Researcher: The target is a bacterial DUF1456 domain-containing protein: MTNNDILRSLRYTFDFSDDEMISIFGLGTLEISRTEVSDWLKKDDDPESKPIYDKDLAAFLNGLIIKNRGKKEGEQPLPEKSLNNNTIFRKLKIAMNMKDEDILDTLDLIGFRFGKHELSALFRKPEQSQYRPCKDQVLRNFLRGLQEKYRPAGGS

The starting design is a 64-residue minibinder: MTEFERYQKTLKEARKMLEQAKKEKDPKKKRALLDEIYDYMEEQDIDPYLEMIIESLVENELEQ

Folding the sequences together gives this model.
């Protein structure tokens, strides 16, 4: 699963316009053009598609946190230069203000079984015992669960 | 205590613990001291967003 897949999934889930996408990147301290956003959102088979790199996706996720949670007072962290699925998952958890139970309920919407202890392990630091790398399957199903939860239902 | 006050208290203590870890020359003991910072932050039960901010600041300062 690519960074572009994640960006497109989030746009679809929340029905963001291109202008809203630009605003979110800006909240994450990345000023971009409409062309850059458009190229990042293009499907992989479009010859004008451009890859979105980790630092730029981190800026979007930080912007989504600020949009939903507000900007906190005090010193601000530098954006990550690299991302893994654990960090992406954690940023989404924060952006949606979810507790572990909310995440498990979201996965249940799509029938994906995931244990409470397995979930806790994803949010431990890599240096801590019982840290578990988040597999693409887990993050993909969480993004699908977010679609079920937040995308307006046509016949639910 | 306000959420911002809890953040400030937690950040201040985490930085104090980081200063002690930086002085440690034994790599194994230094790692243990660094792990204590993450345990301390978990015990404070602060907003996960503020916790992530503190962790990022501590990690940046450790690289100095």
């Amino acid at each position: 699963m690519t960074n572009n897949d994640i960006l497109r999934s989030l746009r679809y889930t929340f029905d963001f316009s291109d202008d809203e996408m630009i605003s979110i990147f800006g909240l994450g301290t990345l000023e971009i053009s409409r062309t850059e956003v458009s190229d990042w959102l293009k499907k992989d088979d479009d010859p004008e598609s451009k890859p979105i790199y980790d630092k730029d996706l981190a800026a979007f996720l930080n912007g989504l946190i600020i949009k939903n949670r507000g900007k906190k007072e005090g010193e601000q962290p530098l954006p990550e230069k690299s991302l893994n699925n654990n960090t992406i998952f954690r940023k989404l958890k924060i952006a949606m203000n979810m507790k572990d139970e909310d995440i498990l309920d979201t996965l249940d919407l799509i029938g994906f079984r995931f244990g409470k202890h397995e979930l806790s392990a994803l949010f431990r630091k890599p240096e801590q015992s019982q840290y578990r790398p988040c597999k693409d399957q887990v993050l993909r199903n969480f993004l699908r669960g977010l679609q079920e939860k937040y995308r307006p239902a046509g016949g639910s | 205590m306000t959420e911002f006050e809890r953040y400030q208290k937690t950040l201040k203590e985490a930085r104090k613990m980081l200063e002690q870890a930086k002085k440690e020359k034994d790599p194994k003991k230094k790692r243990a001291l660094l792990d204590e910072i993450y345990d301390y932050m978990e015990e404070q039960d602060i907003d996960p967003y503020l916790e992530m901010i503190i962790e990022s600041l501590v990690e940046n300062e450790l690289e100095q």

How does it sit on the target?

Modeller: The structures and outcomes here are all model predictions, untested by experiment. The binder's third helix lies against the target's Ile65 and Ile94 and along the loop bearing Lys72 and Pro77. Its first helix also meets that loop, while its second reaches another, around Lys125 and Gln128. The binder's Asp47 and Glu55 form salt bridges with basic target residues.

Researcher: The first round makes two changes in helix 2, R31N and Y38L. What happens?

Modeller: The modelled interaction gets weaker, so the start remains the working design. The binder's Tyr38 rests against the target's Lys125, which leucine hardly reaches. Binder position 31 also loses a faint contact with the target's Glu127. This round cannot separate the two effects.

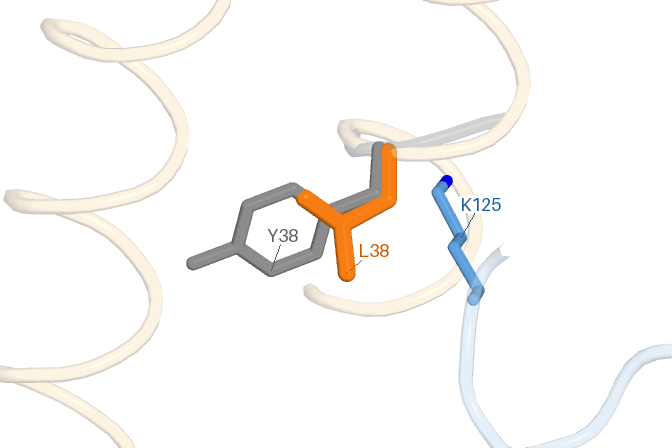
Y38L beside the target's Lys125, with the old binder laid onto the new pose, the old side chain gray, the new one orange and the target's residues blue. Throughout, dashed lines are the polar contacts of just the one model drawn; the text goes by what most predictions agree on, which may be fewer bonds.

Researcher: What about S56M, in helix 3?

Modeller: Predicted affinity is higher, and Met56 joins the working design. Serine touches the target's Pro77, while methionine extends to Glu80 as well, so the longer side chain probably covers more of the loop. A salt bridge also appears between the binder's Arg31 and the target's Glu127.

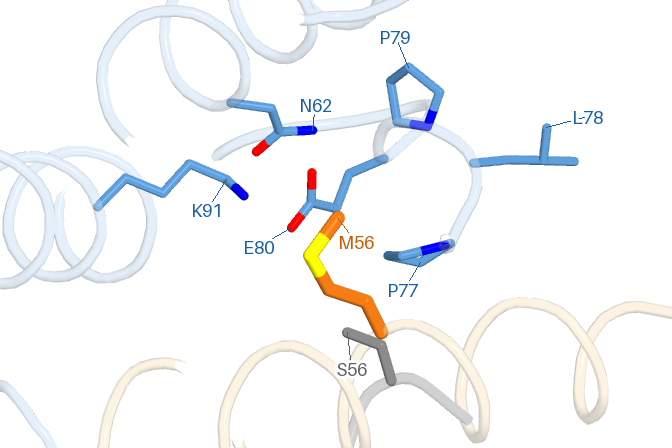
S56M with the target's Pro77, Leu78, Pro79 and Glu80.

Researcher: And Y38L alone, on that design?

Modeller: It is computed to be unfavorable, so Tyr38 stays. Again, leucine only grazes the target's Lys125. A broad aromatic ring can lie along the hydrocarbon part of a lysine, and the shorter leucine seems a poor substitute.

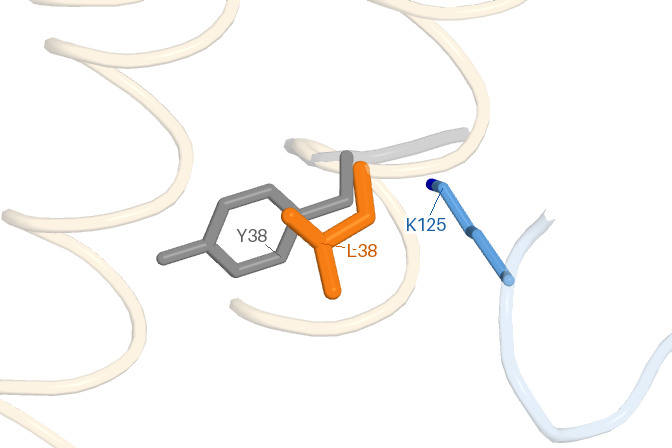
Y38L near the target's Lys125, with the old binder laid onto the new pose.

Researcher: How does D47N fare, in the loop before helix 3?

Modeller: That variant is far less likely to bind, by the model, and is dropped. The binder's Asp47 pairs with the target's Arg69. Asparagine has nearly the same shape but is neutral, which suggests that the charge matters. The variant cannot be placed reliably, so its contacts are unknown.

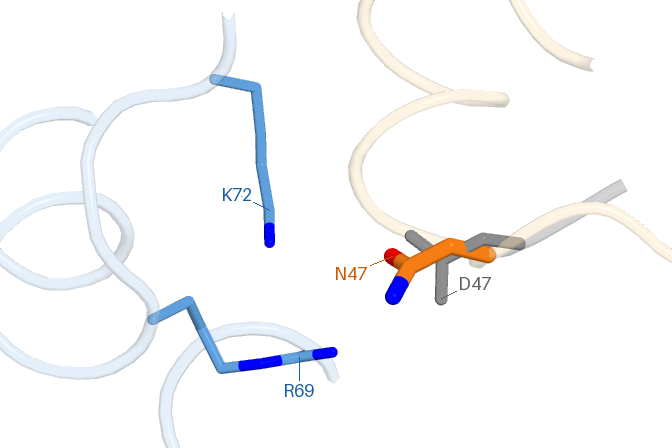
D47N with the target's Arg69 and Lys72.

Researcher: What does E55Y do in helix 3?

Modeller: Predicted affinity is about the same, and Glu55 is retained. Tyrosine gives up salt bridges to the target's Arg90 and Lys125 but still leans against Lys125. New contacts elsewhere may compensate, including a salt bridge from the binder's Glu42 to the target's Arg124.

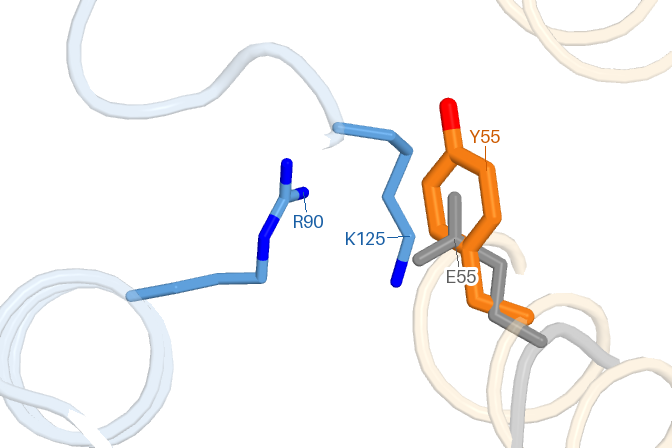
E55Y with the target's Arg90 and Lys125.

Researcher: Suppose Y49V and N60Q come together, both in helix 3?

Modeller: The predicted effect is positive, and both are carried forward. Val49 stays against the target's Ile65, Arg69 and Lys72, though it loses tyrosine's contact with Ile94 and hydrogen bond to the Gly70 backbone. Gln60 keeps asparagine's hydrogen bond to the backbone of the target's Leu78 and, being one carbon longer, also reaches Pro77. The binder's Asp47 gains a second salt bridge, to the target's Lys72. Neither change can be credited alone.

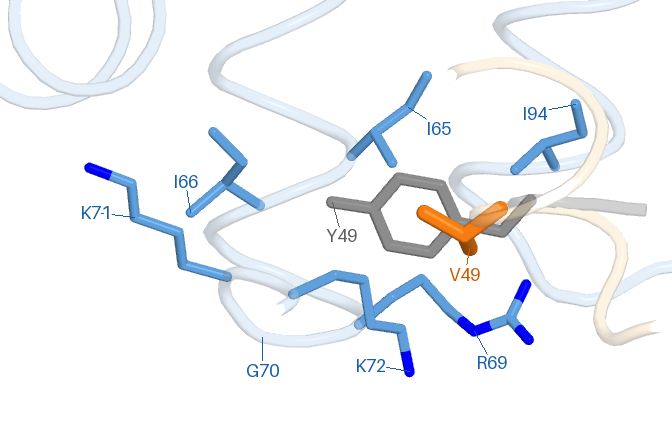
Y49V among the target's Ile65, Arg69, Gly70, Lys72 and Ile94.

Researcher: What comes of L57N, on the same helix?

Modeller: The modelled interaction gets weaker, so the working design keeps Leu57. Leucine lies against the target's Glu75 and Pro77, and asparagine trades that packing for a hydrogen bond to the Glu75 backbone. A polar group must shed water to make such a bond, so the gain probably falls short of the loss.

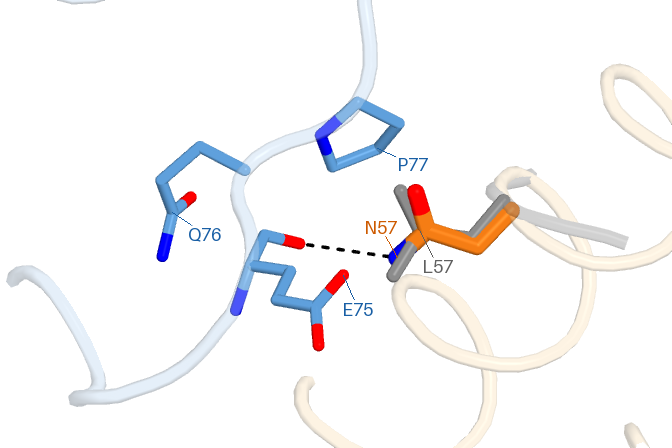
L57N beside the target's Glu75, Gln76 and Pro77.

Researcher: And M52E with L57Y, also in helix 3?

Modeller: The pair is computed to be unfavorable and is set aside. The binder's Met52 nestles against the target's Ile65 and Ile94. Glutamate loses Ile65 and, while bridging to the target's Arg90 and Lys91, comes close to the similarly charged Glu80. Tyr57 still touches the target's Pro77 and hydrogen bonds to the Glu75 backbone. A charge on a nonpolar patch could be the cost, but either change may contribute.

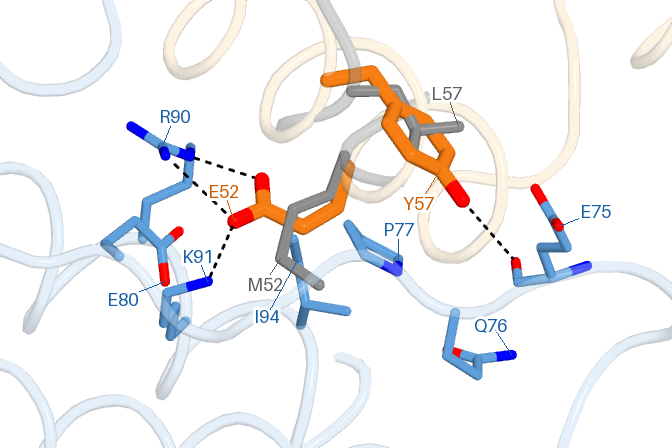
M52E and L57Y with the target's Glu75, Pro77, Glu80, Arg90, Lys91 and Ile94.

Researcher: What if Y38T accompanies L57N?

Modeller: Predicted affinity is much lower, and neither is kept. In the working design, Tyr38 touches both Lys125 and Gln128 of the target, whereas threonine reaches only Lys125. Asn57 again swaps packing for a hydrogen bond. The drop exceeds that for L57N alone, suggesting that losing the ring adds its own penalty.

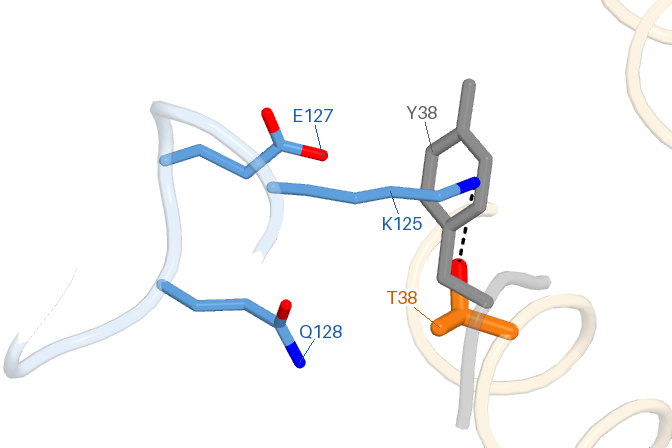
Y38T with the target's Lys125, Glu127 and Gln128.

Researcher: How about D47L in the loop, with E51N in helix 3?

Modeller: The predicted effect is strongly negative, so both are discarded. Leucine cannot make Asp47's salt bridges to the target's Arg69 and Lys72, and E51N removes an acid that lightly brushes the target's Arg90. No dependable pose emerges. Losing two negative charges beside a basic surface is a plausible cause, though their shares are unclear.

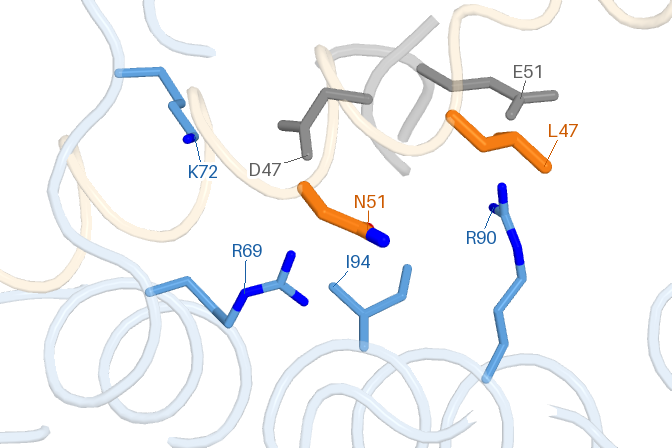
D47L and E51N, with the variant laid onto the earlier design's pose, near the target's Arg69, Lys72, Arg90 and Ile94.

Researcher: What does E51T do by itself?

Modeller: The modelled interaction gets much weaker, and Glu51 stays. Both side chains make only marginal contact with the target's Arg90, so local contacts do not explain it. Farther away, the binder's Phe4 leaves the target's Glu73 and Gly74, and the binder's Arg15 loses its salt bridge to Glu75. Lost charge or threonine's poor fit in helices might be involved.

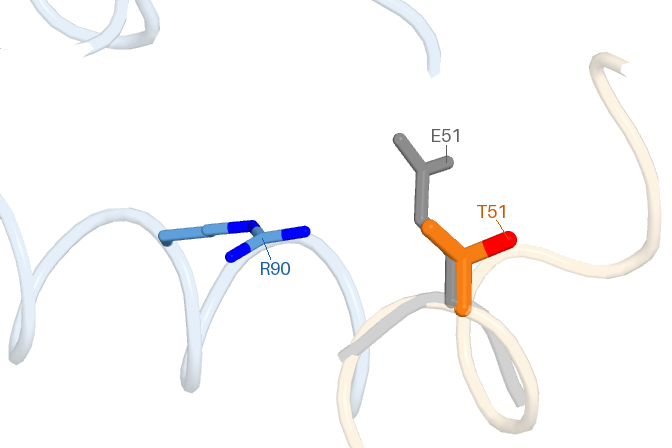
E51T near the target's Arg90.

Researcher: And M52D, one position along?

Modeller: By the model, this variant is far less likely to bind, and it is not kept. Its position on the target is uncertain. Aspartate is short and charged, so it presumably cannot replace methionine against the target's Ile65 and Ile94.

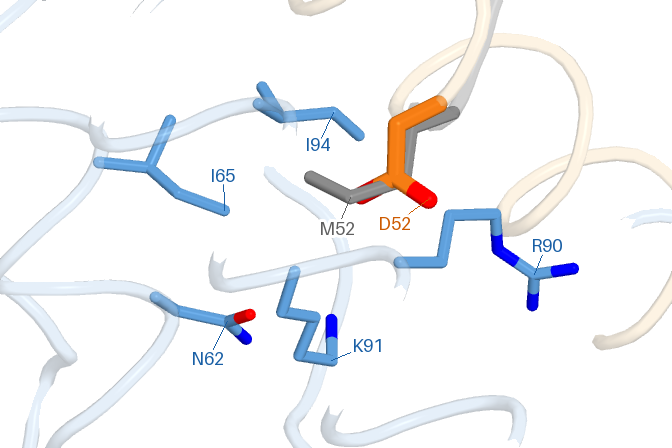
M52D with the target's Ile65, Arg90, Lys91 and Ile94.

Researcher: How does M52W compare with the working design?

Modeller: Predicted affinity is lower, so Met52 remains. Tryptophan keeps both target isoleucines and adds Asn62 and Pro77, but the binder's Val49 loses the target's Ile65, and its Asp39 loses a hydrogen bond to the target's Gln128. The rigid ring may disturb neighbors that flexible methionine accommodates.

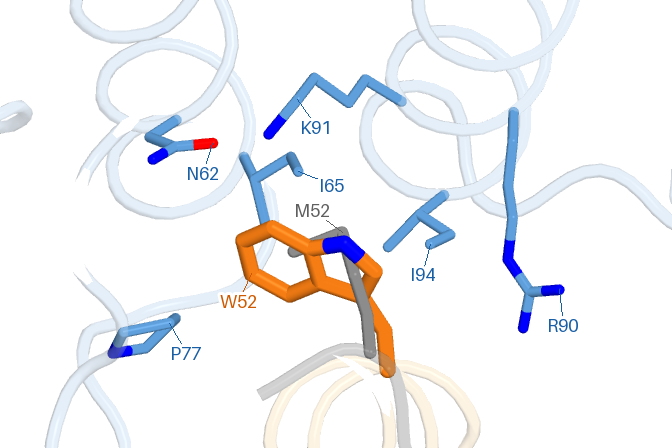
M52W among the target's Asn62, Ile65, Pro77 and Ile94.

Researcher: What about L57M?

Modeller: The predicted effect is roughly neutral, and Leu57 is retained. Methionine covers the target's Glu75 and Pro77 as leucine does, although the binder's Gln60 slips off Pro77. This fits a position that prefers a medium-sized nonpolar side chain.

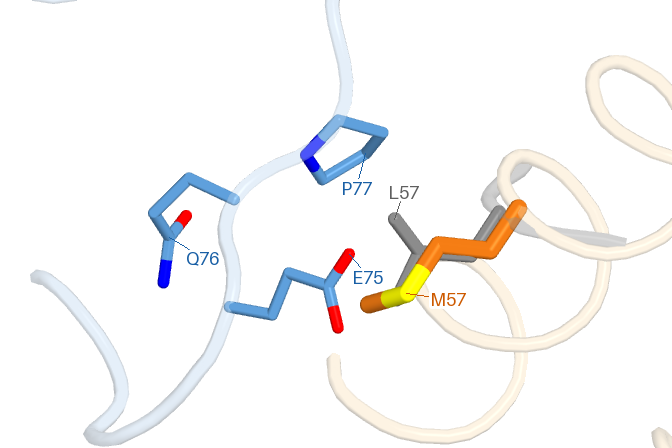
L57M beside the target's Glu75, Gln76 and Pro77.

Researcher: Back in helix 2, what happens with D35S?

Modeller: The modelled interaction gets much stronger, and Ser35 enters the working design. Aspartate rests on the target's Gln128, while serine sits against Glu127 and hydrogen bonds to its backbone. A small neutral hydroxyl can probably approach that acidic residue more easily than another acid can. The binder's Glu51 also gains a salt bridge to the target's Arg90.

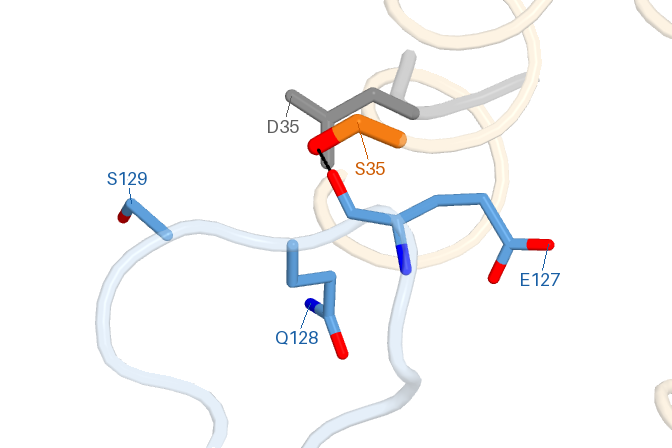
D35S with the target's Glu127, Gln128 and Ser129.

Researcher: And E59Q, in helix 3?

Modeller: Predicted affinity is essentially unchanged, so Glu59 stays. Its salt bridge to the target's Lys125 dwindles to a glancing contact with glutamine. That bridge seems to add little, perhaps because the binder's Glu55 pairs with the same lysine.

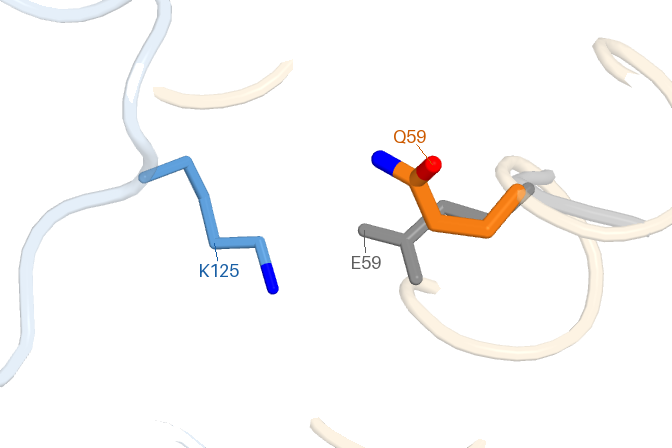
E59Q near the target's Lys125.

Researcher: Which design is best overall?

Modeller: The one carrying D35S, Y49V, S56M and N60Q. Its modelled interface is confident, and its predicted affinity is far higher than the start's. Its sequence is: MTEFERYQKTLKEARKMLEQAKKEKDPKKKRALLSEIYDYMEEQDIDPVLEMIIEMLVEQELEQ

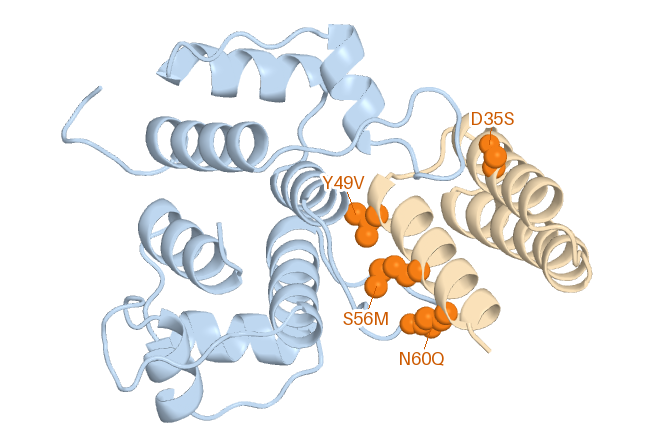
The whole final complex, with the target pale blue, the binder pale orange and the side chains that differ from the start as orange spheres.

Researcher: So what does this target want from a binder?

Modeller: The predictions favor acids at binder positions 47 and 51, with aspartate facing the target's Arg69 and Lys72 and glutamate facing Arg90. The salt bridges from the binder's Glu55 and Glu59 appear individually dispensable.

Along helix 3, they favor nonpolar side chains of moderate size: Met52 on the target's Ile65 and Ile94, and Met56 plus leucine or methionine at 57 around the target's Pro77. The binder's Val49 and Gln60 are supported only as a pair. In helix 2, they favor Tyr38's ring against the target's Lys125, and a small, neutral serine at 35 beside the target's Glu127.

They argue against removing the acid at binder position 47 or 51, placing an acid at 35 or 52, crowding 52 with tryptophan, shrinking Tyr38, or exchanging the packing at 57 for asparagine's hydrogen bond.